# Antibody Fv design review: a FliN-like domain target

The target is a flagellar motor switch protein FliN-like C-terminal domain-containing protein from Sphingomonadales.

Target sequence (residues unprefixed): MSANRIRVSGQLSLGSRGLTLRTEDALWIIESDEPVDRFVGDEVIVEGNVIGLDRLRADWIGSTGEHAQGA

Starting Fv (heavy chain H: and light chain L:, each numbered sequentially): VH: EVQLVQSGAEVKKPGSSVKVSCKASGGTFSYSFISWVRQAPGQGLEWMGAIDPFYGTTNYAQKFQGRVTITADESTSTAYMELSSLRSEDTAVYYCARLGHKYDPGEYWGQGTLVTVSS VL: NFMLTQPHSVSESPGKTVTISCTRSSGDIRRFEVQWYQQRPGSAPTTVIYENTNRSSGVPDRFSGSIDSSSNSASLTISGLKTEDEADYYCQSPDLDPPAWIFGGGTKLTVL

Backbone model:
Amino acid sequence: MSANRIRVSGQLSLGSRGLTLRTEDALWIIESDEPVDRFVGDEVIVEGNVIGLDRLRADWIGSTGEHAQGA
Amino acid sequence: EVQLVQSGAEVKKPGSSVKVSCKASGGTFSYSFISWVRQAPGQGLEWMGAIDPFYGTTNYAQKFQGRVTITADESTSTAYMELSSLRSEDTAVYYCARLGHKYDPGEYWGQGTLVTVSS
Amino acid sequence: NFMLTQPHSVSESPGKTVTISCTRSSGDIRRFEVQWYQQRPGSAPTTVIYENTNRSSGVPDRFSGSIDSSSNSASLTISGLKTEDEADYYCQSPDLDPPAWIFGGGTKLTVL
Repeated sequence: MSANRIRVSGQLSLGSRGLTLRTEDALWIIESDEPVDRFVGDEVIVEGNVIGLDRLRADWIGSTGEHAQGA
Repeated sequence: EVQLVQSGAEVKKPGSSVKVSCKASGGTFSYSFISWVRQAPGQGLEWMGAIDPFYGTTNYAQKFQGRVTITADESTSTAYMELSSLRSEDTAVYYCARLGHKYDPGEYWGQGTLVTVSS
Repeated sequence: NFMLTQPHSVSESPGKTVTISCTRSSGDIRRFEVQWYQQRPGSAPTTVIYENTNRSSGVPDRFSGSIDSSSNSASLTISGLKTEDEADYYCQSPDLDPPAWIFGGGTKLTVL
């Protein structure tokens, strides 16, 4: 796991800066190479790497409302 | 606190171009999205476009595609909006807005720049 | 593309409560963040509410934002109305494909 890899949870939405995750203490811009449409509007868990000030490149997203399972 | 200070009012002739500046002070400029919005007299707000300084990419409203250019200069904490081929319908107040980020979630608006297009 | 529909005007007396609606014509509003801006005559807009419900710094707690998924709308509610609240109010939400900001037409609030 890289030194800048994190796991965070929060509300996933489409915002004025693109796909965003509102966590308890931050608003993240989420970048994903995979389609994430089914998660938008849900509470999710995101795992990925911090790539900027408030940008997170996600390599895994799961819904907490559906008892998401990590890989 | 972040302040956005825009360049002064301009009077332009039809067919010319205008370049409005938006200088951020009192905060971090890097990685801040800058959006441009205009308002014609007596009308509502109209989005023109935005720049993502992290990638240097721009998105423009379809109405302005081909006439608008948005740029940013991190070294001076200044964003620019240039609108070409001006018409009388482009008479408006032009605003910049800085979108919030992790360490400062607030949105801030510039004071506006009146551009009058008349012959 | 979609539209955000606001009432053209609303009015209410000082001390009362007003609610300004913002209805999204397509796409589930829960998926898209809604912002609210206040614009007093002759002034630049200021952000009142961002990310559906969050008040901007310095905005009194009598301003609140909410989402109603059943009507596909957002609302700005202002309680304890003051004459200084008289302004134009705009909602805004993003479009996708292509990315854009979409503004509602604005609502003129009169405090009588």

All structures and binding effects described here are computed predictions, not measurements.

## Design 1: L:L96W + L:W101E

L:L96W + L:W101E renders the binder stickier in prediction and becomes the reference, the design that mutations build on and are compared with. In CDR-L3, L:W96 keeps leucine's contact with target L14 and also reaches G18, while L:E101 stays against S16. The larger ring plausibly covers more of this target loop, though either mutation could be responsible. L:Q35 loses its hydrogen bond to S16.

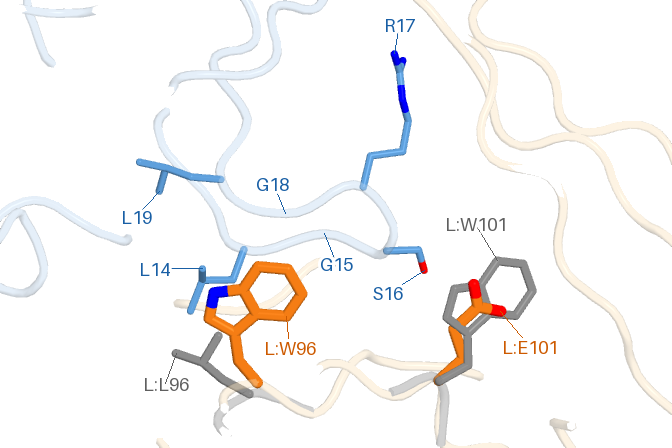
L:L96W + L:W101E beside target L14 to L19, with old side chains gray, new ones orange and target residues blue. Throughout, dashed lines are the polar contacts of just the one model drawn; some don't hold up in repeat predictions, and the text doesn't count them.

## Design 2: H:D52A + H:Y103R

H:D52A + H:Y103R severely impairs predicted binding and is dropped. In the reference, H:D52 in CDR-H2 forms a salt bridge with target R55, and H:Y103 in CDR-H3 rests against L53. Both mutations make the binder more positive, which may suit this arginine-rich site poorly, but the variant cannot be placed reliably enough to tell.

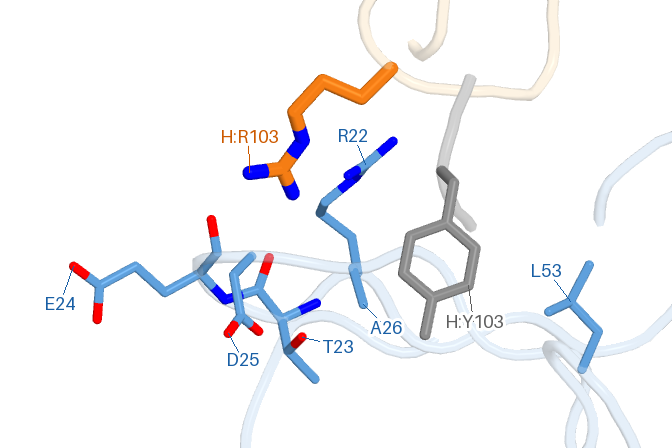
H:Y103R overlaid on the reference pose, near target R22 to A26 and L53.

## Design 3: H:Y103E + L:T53R

For H:Y103E + L:T53R, the predicted call is essentially unchanged binding, so the reference stays. Glutamate still touches target L53, suggesting that the ring is dispensable. Neither L:T53 nor L:R53, in CDR-L2, makes a lasting target contact.

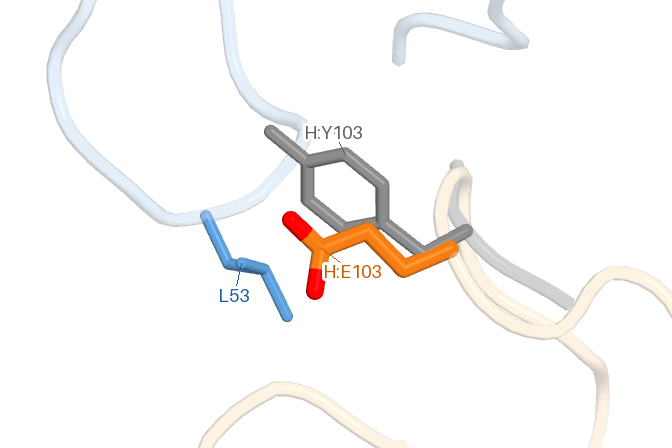
H:Y103E beside target L53.

## Design 4: H:Y31L + L:R31I

H:Y31L + L:R31I, placed in the reference, shifts predicted binding unfavorably and is set aside. In CDR-H1, leucine preserves the contact with target L53. In CDR-L1, isoleucine keeps the backbone hydrogen bond to L14 and the contact with V40, but cannot replace arginine's salt bridge to D37. That lost charge pair is a plausible cause.

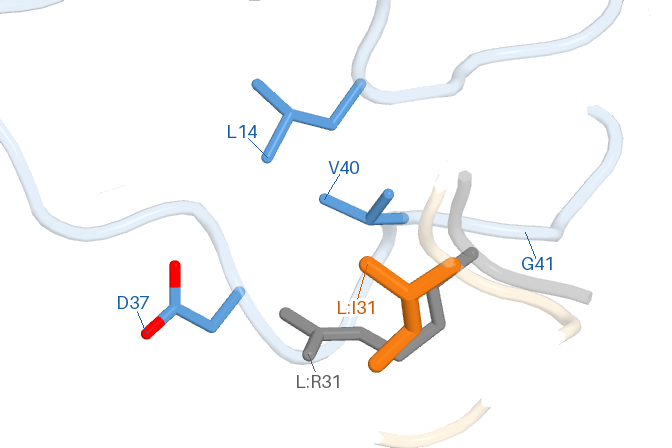
L:R31I with target L14, D37, V40 and G41.

## Design 5: H:K102Y + L:P94Q

H:K102Y + L:P94Q is a large predicted impairment and is not kept. In the reference, H:K102 lies against target A26, W28 and D54, with a backbone hydrogen bond to D54, and L:P94 sits against G15. Bulkier residues may crowd these spots, but the variant has no dependable bound model to confirm it.

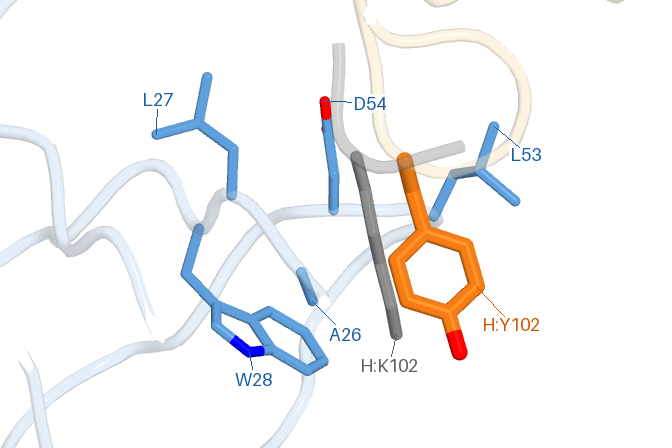
H:K102Y among target A26, L27, W28, L53 and D54.

## Design 6: L:F32L + L:E33R

Checked in silico, L:F32L + L:E33R looks like a major downgrade, and the reference stands. L:F32 normally touches target L14, while L:E33 pairs with the L14 backbone and hydrogen-bonds to T20. The new contacts are uncertain, though a long, positive side chain could be unwelcome near target R22.

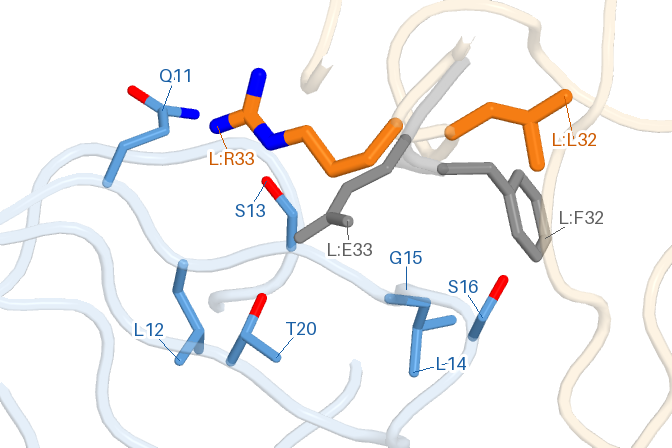
L:F32L + L:E33R overlaid on the reference pose, beside target Q11 to S16 and T20.

## Design 7: H:F33Y + L:R30K

H:F33Y + L:R30K makes the modelled binder stickier and becomes the reference. In CDR-H1, phenylalanine contacts target R17 and I29. Tyrosine keeps R17, exchanges I29 for S16 and hydrogen-bonds to the S16 backbone. L:K30, like the arginine it replaces, only grazes G41.

L:W96 also gains contact with R17 and a hydrogen bond to the G15 backbone, while H:K102 and L:Q92 lose hydrogen bonds. The benefit may come from this rearranged grip on the loop.

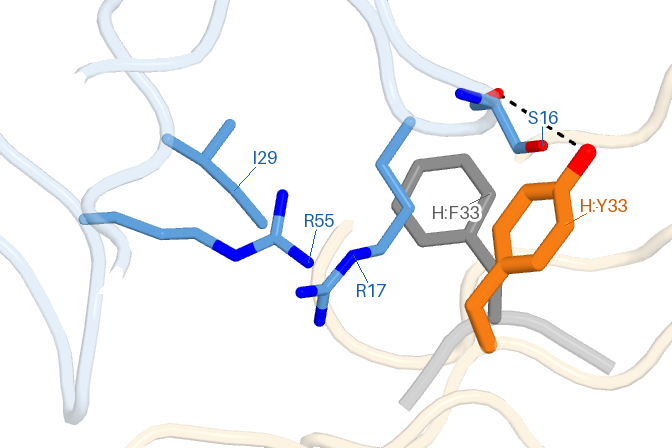
H:F33Y with target S16, R17, I29 and R55.

## Design 8: H:F54E + L:E101Y

H:F54E + L:E101Y sharply impairs computed binding and is dropped. It removes a CDR-H2 ring lying against target G52 and R55, and returns an aromatic residue to the position facing S16. With no trustworthy placement of the variant, contacts cannot show which change matters.

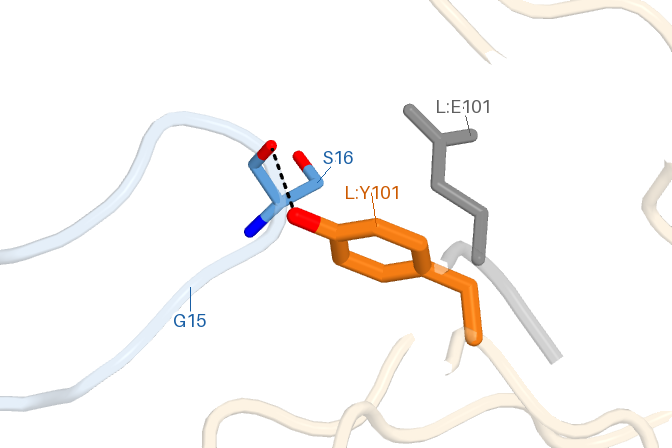
L:E101Y beside target G15 and S16.

## Design 9: H:P53L + H:H101E

For H:P53L + H:H101E, the predicted call is enhanced binding, and both mutations join the reference. Neither H:P53 nor H:L53 steadily touches the target, and H:E101 contacts target L53 as histidine does. H:Y31 gains a hydrogen bond to the target L53 backbone, while the H:D52 salt bridge and H:Y33 hydrogen bond disappear.

These contacts do not clearly explain the gain. Replacing proline may relax CDR-H2, or the acid may complement nearby target R17.

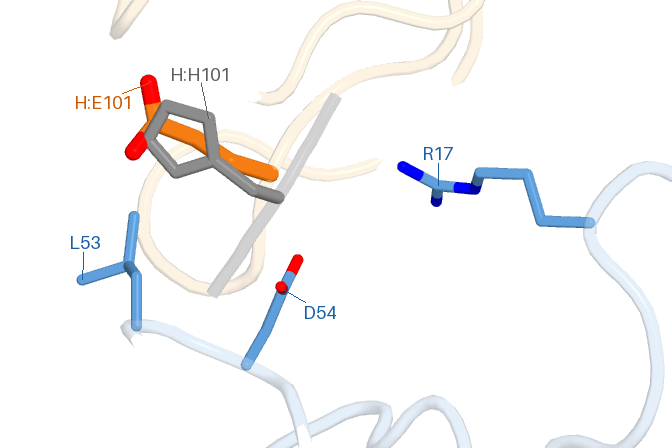
H:H101E with target R17, L53 and D54.

## Design 10: H:K102V + L:E33F

H:K102V + L:E33F shifts predicted binding unfavorably, leaving the reference in place. Valine trades lysine's contact with target L53 for A26, L27 and D54, and H:E101 and H:Y103 also lose L53. L:F33 retains the backbone pairing with L14 but cannot hydrogen-bond to T20. Either the loosened CDR-H3 hold or the ring's bulk could account for the decline.

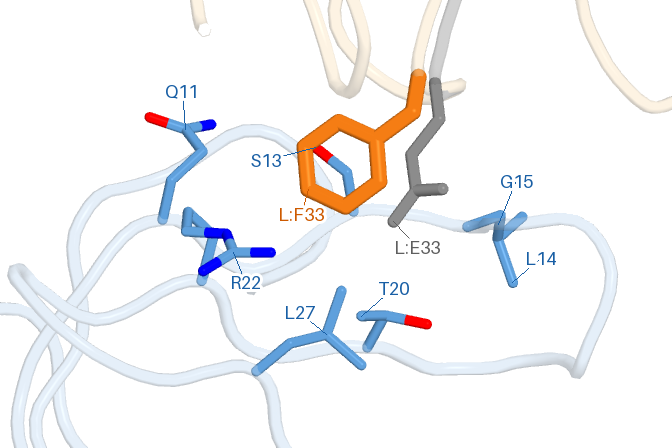
L:E33F near target S13, L14, G15, T20 and R22.

## Design 11: L:R31L + L:P94T

L:R31L + L:P94T is a severe predicted impairment and is discarded. Leucine keeps the target L14 and V40 contacts but gives up the D37 salt bridge. Threonine stays against G15 and adds a hydrogen bond to the L14 backbone, while L:W96 loses S16. Removing proline may disturb CDR-L3, compounding the lost charge pair.

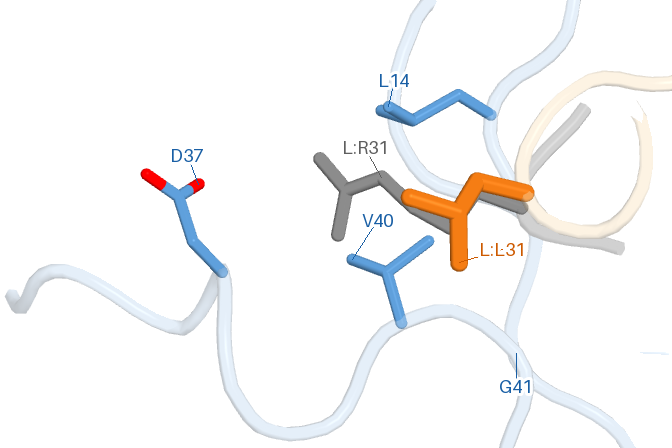
L:R31L with target L14, D37, V40 and G41.

## Design 12: H:Y33F + L:R31I

In silico, H:Y33F + L:R31I looks like a downgrade and is not kept. Phenylalanine preserves tyrosine's contacts with target S16 and R17. Isoleucine touches L14 and V40 but again forfeits the D37 salt bridge, making it the likelier cause.

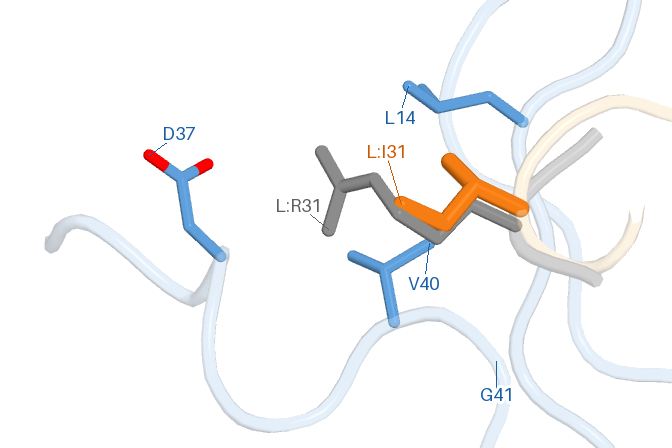
L:R31I beside target L14, D37, V40 and G41.

## Design 13: H:Y33F + L:E33L

H:Y33F + L:E33L leaves the modelled binder about as sticky as before, so the reference stays. H:F33 still meets target S16 and R17. L:L33 loses the T20 hydrogen bond but keeps the backbone pairing with L14 and fits against S13, G15 and T20. Neither the hydroxyl nor the acid appears essential, which strengthens the case against L:R31I in design 12.

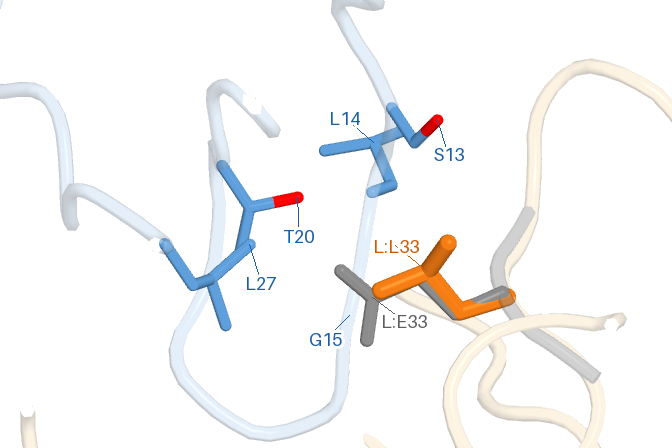
L:E33L with target S13, L14, G15, T20 and L27.

## Design 14: L:R31I + L:N52D

L:R31I + L:N52D impairs predicted binding and is dropped. The CDR-L2 position has no persistent target contact before or after. Isoleucine keeps the L14 backbone bond and V40 contact, so the missing D37 salt bridge is again the simplest explanation.

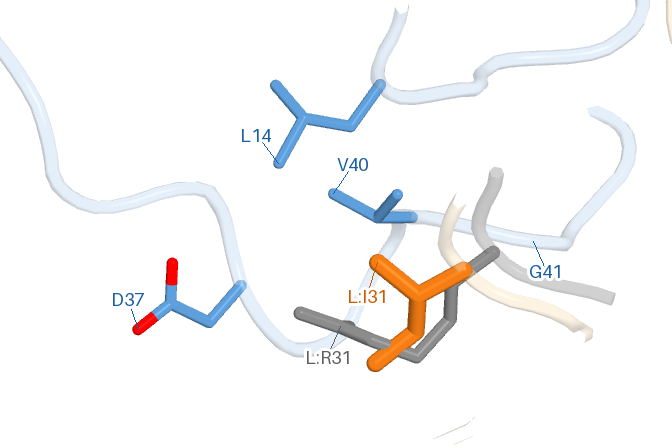
L:R31I near target L14, D37, V40 and G41.

## Design 15: H:Y33W + H:F54E

For H:Y33W + H:F54E, the predicted call is reduced binding, and neither mutation is kept. Tryptophan retains the target S16 and R17 contacts. H:E54 replaces ring contact with R55 by a salt bridge, and H:D52 regains its own, but the new acid sits close to target D54. H:Y31 and H:Y55 lose their hydrogen bonds to L53 and E31, respectively. Repulsion and these losses may outweigh the added charge pairs.

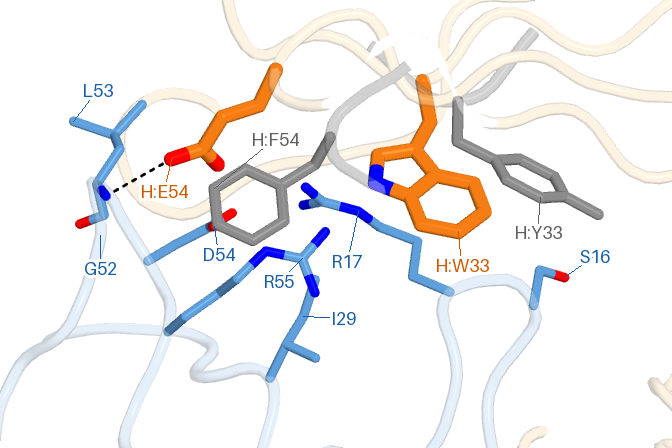
H:Y33W + H:F54E with target S16, R17, I29 and G52 to R55.

## The resulting Fv

Design 9 is the overall best, carrying H:F33Y + H:P53L + H:H101E + L:R30K + L:L96W + L:W101E. Its predicted binding is far better than that of the starting Fv, with moderate confidence in the modelled interface.

Final sequence: VH: EVQLVQSGAEVKKPGSSVKVSCKASGGTFSYSYISWVRQAPGQGLEWMGAIDLFYGTTNYAQKFQGRVTITADESTSTAYMELSSLRSEDTAVYYCARLGEKYDPGEYWGQGTLVTVSS VL: NFMLTQPHSVSESPGKTVTISCTRSSGDIKRFEVQWYQQRPGSAPTTVIYENTNRSSGVPDRFSGSIDSSSNSASLTISGLKTEDEADYYCQSPDWDPPAEIFGGGTKLTVL

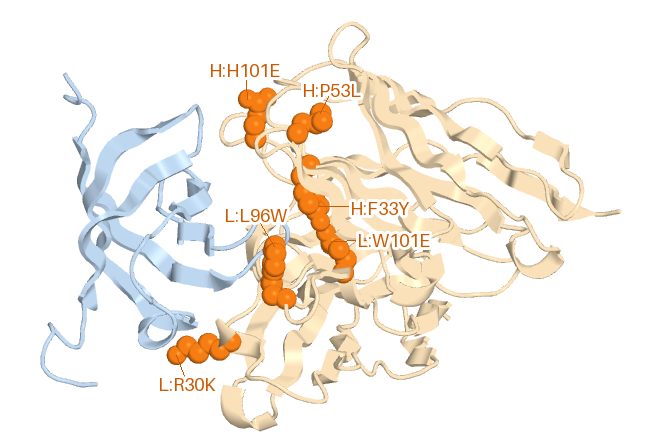
The whole final complex, with the target pale blue, the binder pale orange and side chains that differ from the start as orange spheres.

## What this target wants

The predictions favor close coverage of target L14 to G18. L:R31 and L:E33 pair with the L14 backbone, while the rings of L:F32, L:W96 and H:Y33 cover the segment and L:E101 hydrogen-bonds to S16. The clearest preference is for L:R31, whose positive charge meets D37: every design replacing it fares worse. L:E33 can apparently become leucine, and H:Y33 phenylalanine.

The favored models also surround target L53 with H:Y31 and H:E101 to H:Y103, where contact seems to matter more than the H:Y103 ring. They keep aromatic H:F54 against R55, H:Y55 hydrogen-bonded to E31 and acidic L:E51 paired with R22.

The predictions disfavor designs with arginine or phenylalanine replacing L:E33, glutamate replacing H:F54, substitutions at H:K102 or L:P94, or H:D52A + H:Y103R. Because all mutations come in pairs, these single-position preferences remain inferences.